# Shaping a nanobody against a response regulator

Our target was a response regulator with this sequence: MAEILVLDDVLDAVILVKKILTKQGHTVHTFTEEEQAIGFAGKNHIDLAILDIKLKKMSGIQVLEQLKKLNSTIKVIMLTGYPTIETAREAIELGAGEYCVKPIDKKELEAKVAEVLAR

The starting nanobody was: EVQLVESGGGLVQPGGSLTLSCAASGFPLRYLSAAWYRQAPGKKRELVAYISTVGRTNYMKSVKGRFTISRDNAKNSVYLQMNSLRAEDTAVYYCAAGLRRDSLVYWGQGTLVTVSS

Structure prediction before any mutation:
């Protein structure tokens, strides 16, 4: 059981991820706005953040950096439809636990979350 | 830049076994999907085996049960264990990898496998 933050500027994406992970017994907090997600993480305990890279106001890489400054123990999965070696290398260097590519099926998402949380 | 180097090819008798290795450098392989392809003379390159970042595998029909793809992320390597080899398995074998299953953009130079009496 974990406190999970999900940030993606596409509403249907956060709803789907929330549905999948809530069924696994997690508490899931969803956001489509970067600053609201960061503000929530500053006031509340988060075990894992799932971040899209391509967002409207700032990149998910910038959000990752800010979350790690708030609490270096927050585990992060990057989940992107626009993968590049450069963003993958950057995310890893900033402390992302995983870098995943959309589309991701339900079983793959569940497996990645369980594996990252078990670390 | 991501580089892939295959090794382990050679001449083997029908019914024999061979292990191919693919060593990656320039990026951690654990974040990449990987595959083995093969190309026999005069034929199109074909997917032999695929392994995802979470270890899910797929095999072409003619090698299923005989070949096993695996990964060792600590050694930054992908392997193809080939058992019960047949003459039809003779080909140059290529390692491929990428961030996306449908876009494996990094390729090795290939290693020749010859199955012959």
């Amino acid at each position: 059981m974990a406190e999970i933050l999900v940030l993606d500027d596409v509403l249907d994406a956060v709803i789907l991820v929330k549905k999948i992970l809530t069924k696994q017994g997690h508490t899931v907090h969803t956001f489509t706005e970067e600053e609201q997600a960061i503000g929530f993480a500053g006031k509340n305990h988060i075990d894992l953040a799932i971040l899209d890279i391509k967002l409207k106001k700032m990149s998910g890489i910038q959000v990752l950096e800010q979350l790690k400054k708030l609490n270096s123990t927050i585990k992060v999965i990057m989940l992107t439809g626009y993968p590049t070696i450069e963003t993958a290398r950057e995310a890893i260097e900033l402390g992302a636990g995983e870098y995943c590519v959309k589309p991701i099926d339900k079983k793959e998402l569940e497996a990645k979350v369980a594996e990252v949380l078990a670390r | 830049e991501v580089q892939l180097v295959e090794s382990g090819g050679g001449l083997v008798q029908p019914g024999g076994s061979l292990t191919l290795s693919c060593a990656a450098s320039g990026f951690p392989l654990r974040y990449l999907s990987a595959a083995w392809y093969r190309q026999a003379p005069g034929k199109k390159r074909e997917l032999v085996a695929y392994i995802s970042t979470v270890g899910r595998t797929n095999y072409m029909k003619s090698v299923k049960g005989r070949f096993t793809i695996s990964r060792d992320n600590a050694k930054n390597s992908v392997y193809l264990q080939m058992n019960s080899l047949r003459a039809e398995d003779t080909a140059v074998y290529y390692c491929a990898a990428g961030l996306r299953r449908d876009s494996l953009v990094y390729w090795g130079q290939g290693t020749l496998v010859t199955v012959s009496s």

Nothing here was measured in a lab: the structures were computed, and each effect was judged by how a prediction model scored the interface.

## The CDR loops at the interface

We began in the binder's CDR3 with R100Y, a mutation predicted to be harmful. Arg100 had rested against the target's Pro83 and Val101 and hydrogen-bonded to the backbone of Lys102. With tyrosine, the model could not place the binder reliably. Perhaps a rigid ring could not match arginine's flexible reach. We stayed with the starting sequence.

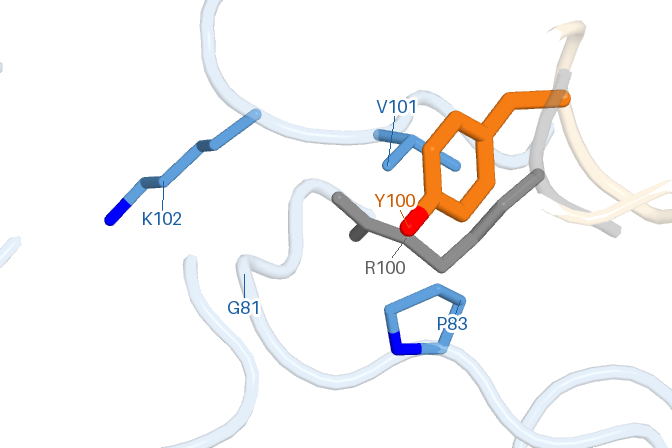
R100Y, with the old side chain in gray, the new one in orange, and target residues Gly81, Pro83, Val101 and Lys102 in blue. Only one of the repeated predictions is pictured each time, with dashes for its possible hydrogen bonds; a bond that most other predictions lack is treated as absent in the text.

Over in CDR1, F27L brought a large predicted loss. Phe27 had lain against a helical patch of the target made of Ile85, Ala88, Arg89 and Ile92, and the leucine design had no trustworthy pose. Leucine is also hydrophobic, so the patch seemed to need something more, possibly the breadth of a flat ring.

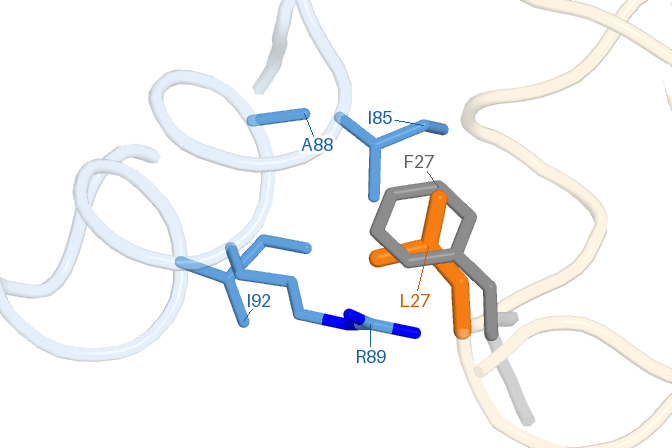
F27L beside the target's Ile85, Ala88, Arg89 and Ile92.

The next design paired R56K in CDR2 with L104I in CDR3, and it underperformed in silico. Arg56 had formed a salt bridge with the target's Asp105, whereas lysine, despite its positive charge, found no lasting partner. Position 104 had none before or after. It was tempting to blame the bridge, but this design could not separate the two mutations.

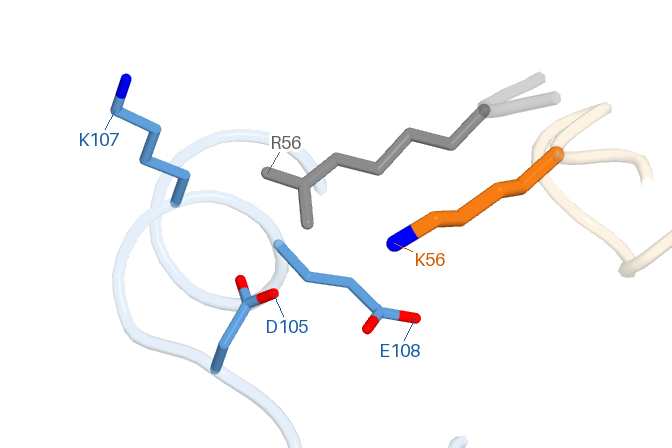
R56K near the target's Asp105, Lys107 and Glu108.

Combining F27M and R30P in CDR1 with R100K in CDR3 made the nanobody far less likely to bind, by the model. Out went the Phe27 ring, the Arg100 side chain and Arg30's salt bridge to the target's Glu98. Proline may also have distorted the loop. No dependable complex emerged, and no single mutation could be blamed.

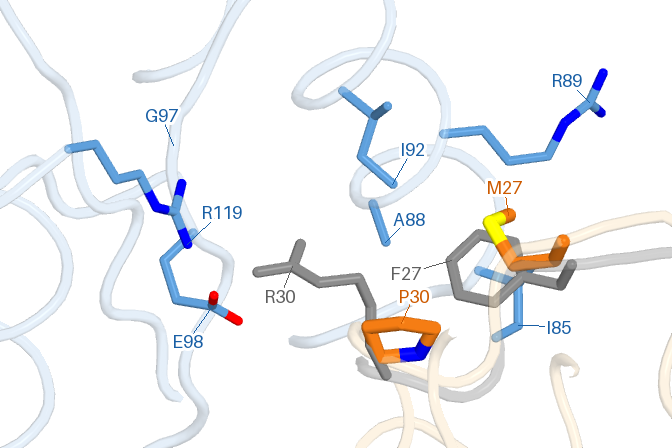
F27M and R30P with target residues including Ile85, Ile92, Glu98 and Arg119.

What about R56S on its own? It was predicted to be harmless, though without a gain it was not kept. The short serine gave up the salt bridge to the target's Asp105 and made no steady contact in its place. So the bridge looked dispensable, and its loss alone was a poor explanation for the R56K and L104I result.

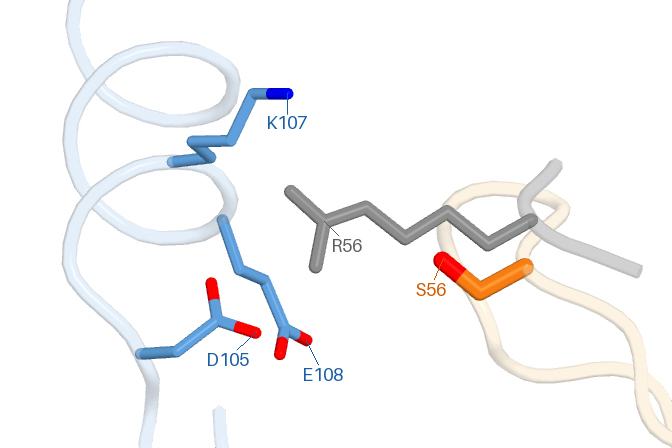
R56S alongside the target's Asp105, Lys107 and Glu108.

Then came R30Q, L99M and R100I together, a design far inferior by the score. In CDR3, Leu99 had nestled against the target's Pro83, Thr84, Ile85 and Tyr99. Where methionine would sit was unclear, because the binder's placement became uncertain. Glutamine lacks Arg30's charge and isoleucine lacks Arg100's hydrogen-bonding group, so any of the three could have contributed.

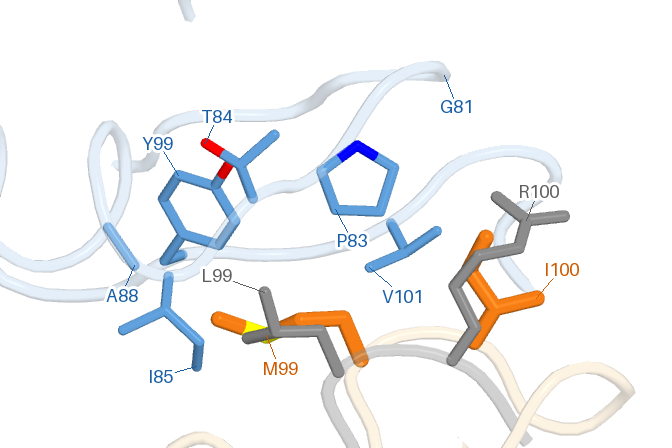
L99M and R100I among target residues including Pro83, Ile85, Tyr99 and Val101.

A design carrying V54G and R56K in CDR2, plus R101G in CDR3, came out about level by the score and was set aside. Val54's packing against the target's Glu108 and Lys112 vanished, as did the bridge to Asp105. The binder's Leu99 also lost touch with the target's Tyr99, while binder position 101 had no steady partner either way. Apparently those CDR2 contacts bore little of the load.

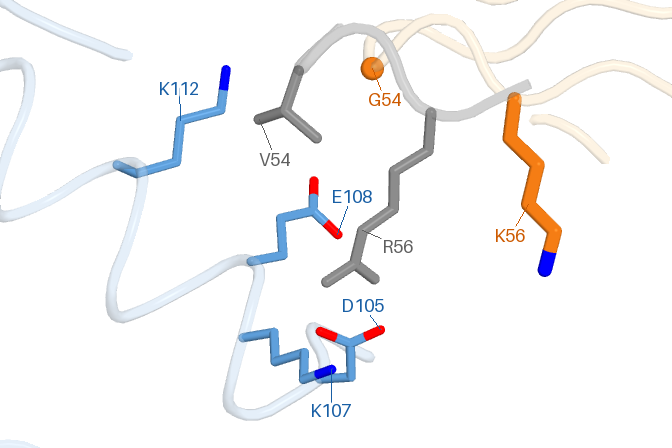
R56K and V54G with the target's Asp105, Lys107, Glu108 and Lys112.

Back in CDR1, F27I was predicted to be very harmful. The ring's contacts along the target helix, from Ile85 to Ile92, gave way to a complex the model could not settle. Two aliphatic replacements had now fared alike, which strengthened the case that phenylalanine's size and shape mattered.

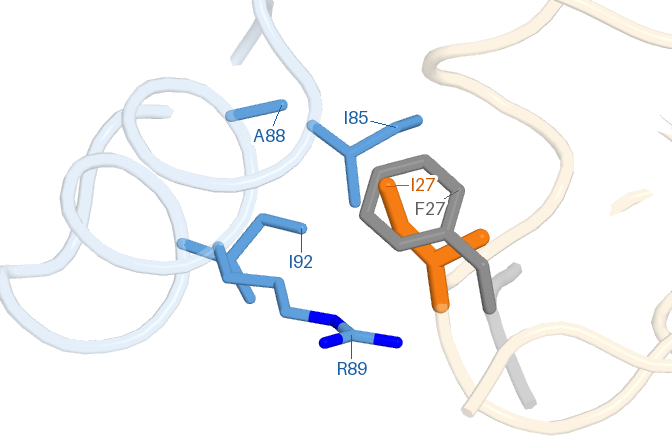
F27I next to the target's Ile85, Ala88, Arg89 and Ile92.

Pairing F27Q with R56D also underperformed badly in silico, and left no reliable pose. Glutamine put a polar group where the ring had covered a largely hydrophobic patch, and aspartate reversed the charge that had paired with the target's Asp105. The earlier single mutations made position 27 the likelier cause, although repulsion could have added to it.

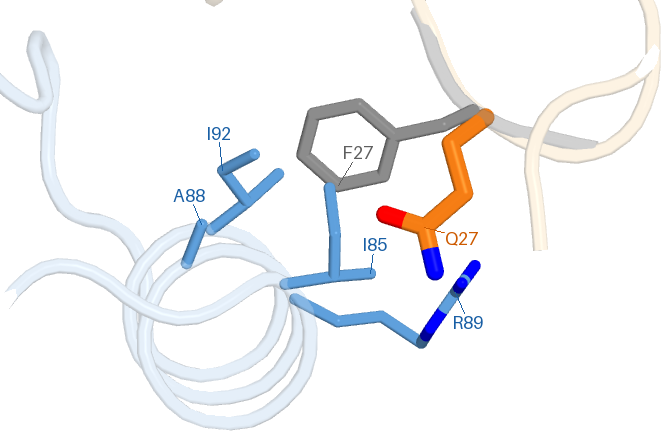
F27Q, laid onto the earlier design's pose, with the target's Ile85, Ala88, Arg89 and Ile92.

## CDR2 and the helix bearing the target's Glu108

The best design so far was still the original. Adding V54L in CDR2 and Y106N in CDR3 was predicted to be harmless, and neither was carried forward. Leucine kept valine's contacts with the target's Glu108 and Lys112, while asparagine lost tyrosine's contact with Ile85. Elsewhere, the binder's Thr53 gained a hydrogen bond to target Lys112, and its Leu99 reached target Ala88. These shifts may have offset one another.

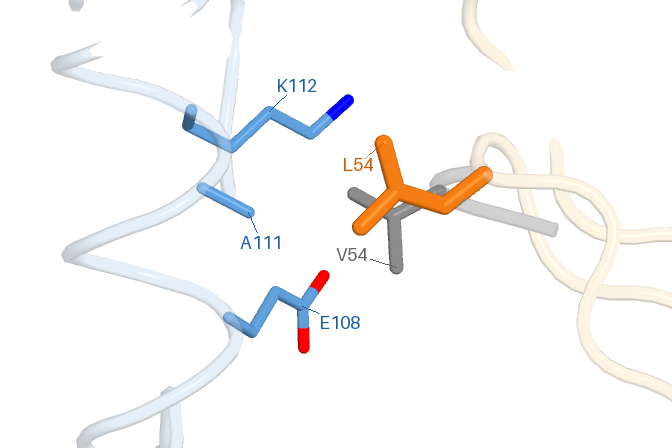
V54L by the target's Glu108, Ala111 and Lys112.

Taken alone, V54S gave neither a predicted gain nor a loss, so valine stayed. The small, polar serine only grazed the target's Lys112, where valine had leaned on both that residue and Glu108. Again, packing here seemed optional.

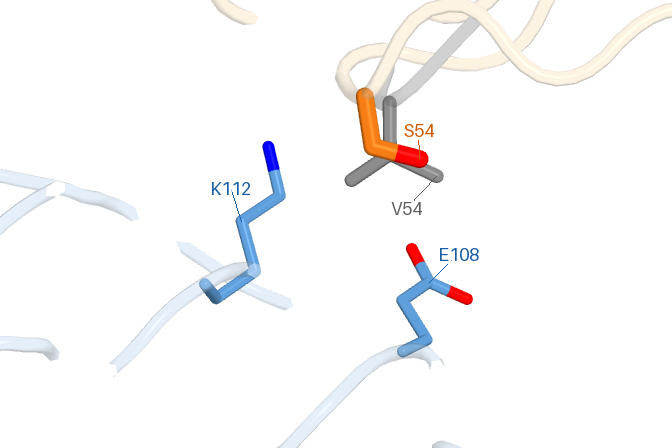
V54S with the target's Glu108 and Lys112.

## CDR3 and its neighbouring loops

Next, L99F and Y106T went into CDR3 together, and the design outperformed the original in silico. Phenylalanine retained leucine's contacts with the target's Pro83, Thr84, Ile85 and Tyr99, and added Ala88 and Val101. Threonine gave up Tyr106's contact with target Ile85. The larger ring plausibly filled this hydrophobic surface better, although it was never tested alone. Both mutations became part of the best design so far.

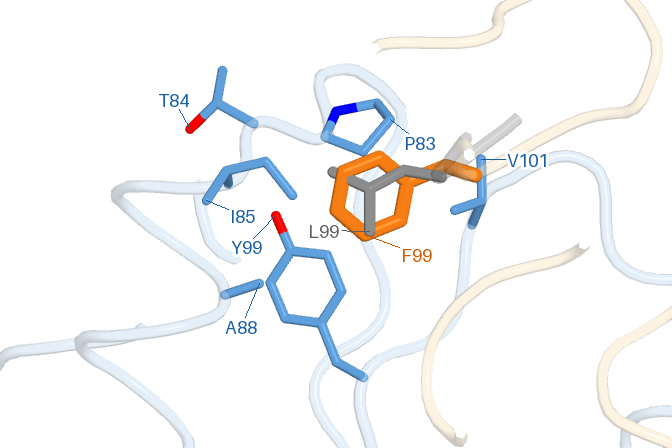
L99F amid the target's Pro83, Thr84, Ile85, Ala88, Tyr99 and Val101.

On that background, R30E with the reversion F99L produced a large predicted loss, with no credible pose to inspect. Glutamate replaced Arg30's attraction to the target's Glu98 with possible repulsion, and leucine removed the ring that had broadened the CDR3 contact. Leucine had served in the starting design, which cast suspicion on the charge reversal without proving it. Both mutations were dropped.

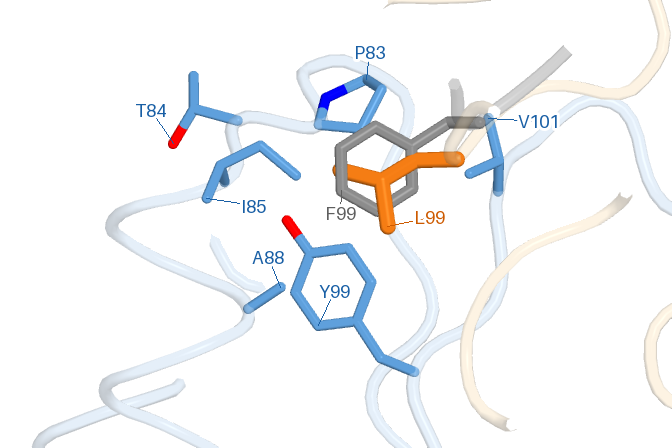
F99L with target residues including Pro83, Ala88, Tyr99 and Val101.

The single CDR3 mutation L104P was predicted to be helpful. Neither leucine nor proline made steady contact with the target, so the contacts did not explain the gain. Proline restricts the backbone and might have held the loop in a useful shape, but that remained a guess. It joined Phe99 and Thr106 in the best design so far.

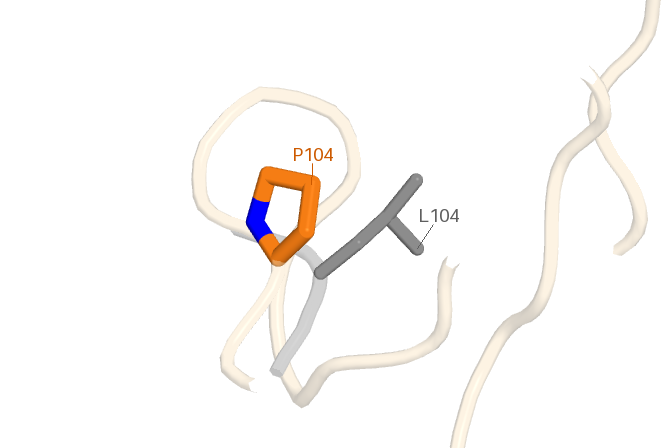
L104P, with no target residue near enough to be drawn.

With S33V in CDR1 and V54I and N58D in CDR2, the nanobody became more likely to bind, by the model, and all three were kept. Val54 had by then only brushed the target's Lys112, whereas isoleucine settled against Glu108. Positions 33 and 58 had no steady partners before or after. Meanwhile, the binder's Leu32 lost contact with target Ile85, and its Arg56 came near the similarly charged target Lys107. This mixed picture singled out no cause.

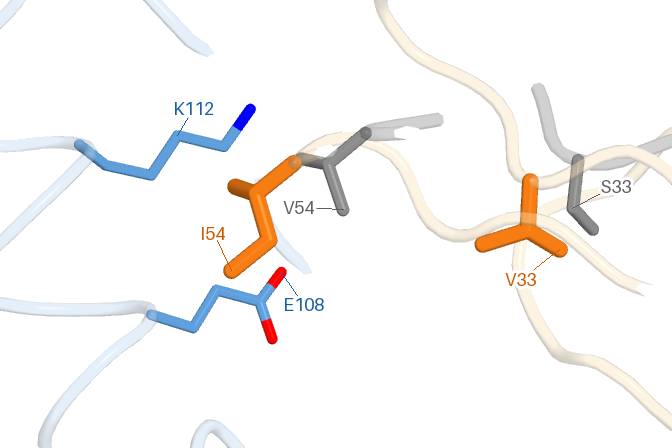
V54I and S33V, shown with the target's Glu108 and Lys112.

Three CDR1 mutations, F27M, R30L and Y31R, gave a design far inferior by the score to the best design so far. They removed the Phe27 ring, Arg30's salt bridge, and the Tyr31 ring that had lain against the target's Ile92 and Glu98. The model found no convincing arrangement. That fitted the earlier losses involving positions 27 and 30, but left Tyr31's own importance unresolved.

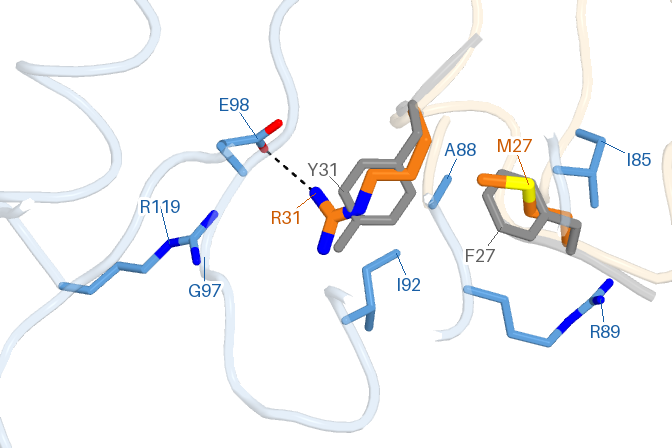
Y31R and F27M with target residues including Ile85, Arg89, Ile92 and Glu98.

## The whole interface

The overall best design carried S33V, V54I, N58D, L99F, L104P and Y106T. It far outperformed the start in silico, and its interface was modelled with confidence.

Its sequence was: EVQLVESGGGLVQPGGSLTLSCAASGFPLRYLVAAWYRQAPGKKRELVAYISTIGRTDYMKSVKGRFTISRDNAKNSVYLQMNSLRAEDTAVYYCAAGFRRDSPVTWGQGTLVTVSS

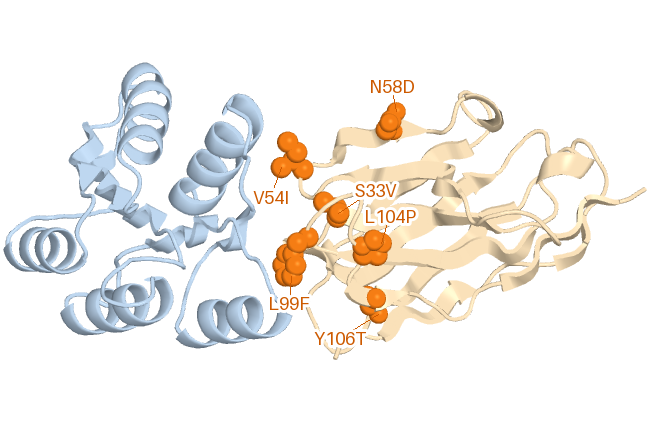
The final complex, with the target in pale blue, the binder in pale orange, and side chains that differ from the start as orange spheres.

So what did this target want? The predictions favored two aromatic anchors around its Ile85 and Ala88. The binder's Phe27 had the strongest evidence, since even leucine or isoleucine caused large predicted losses. Its Phe99 spread across the target from Pro83 to Val101, though its gain came jointly with Y106T.

Beside those anchors, the predictions favored two binder arginines: Arg100, hydrogen-bonding to the target backbone at Gly81 and Lys102, and Arg30, pairing with target Glu98. The case for Arg30 rested only on combined mutations. Proline was preferred at binder position 104, despite having no steady target contact. Positions 54, 56 and 106 were more forgiving, and could shed contacts at little predicted cost.

The changes to avoid, by these predictions, were aliphatic or polar replacements for Phe27, tyrosine in place of Arg100, and probably any loss of the positive charge at binder position 30.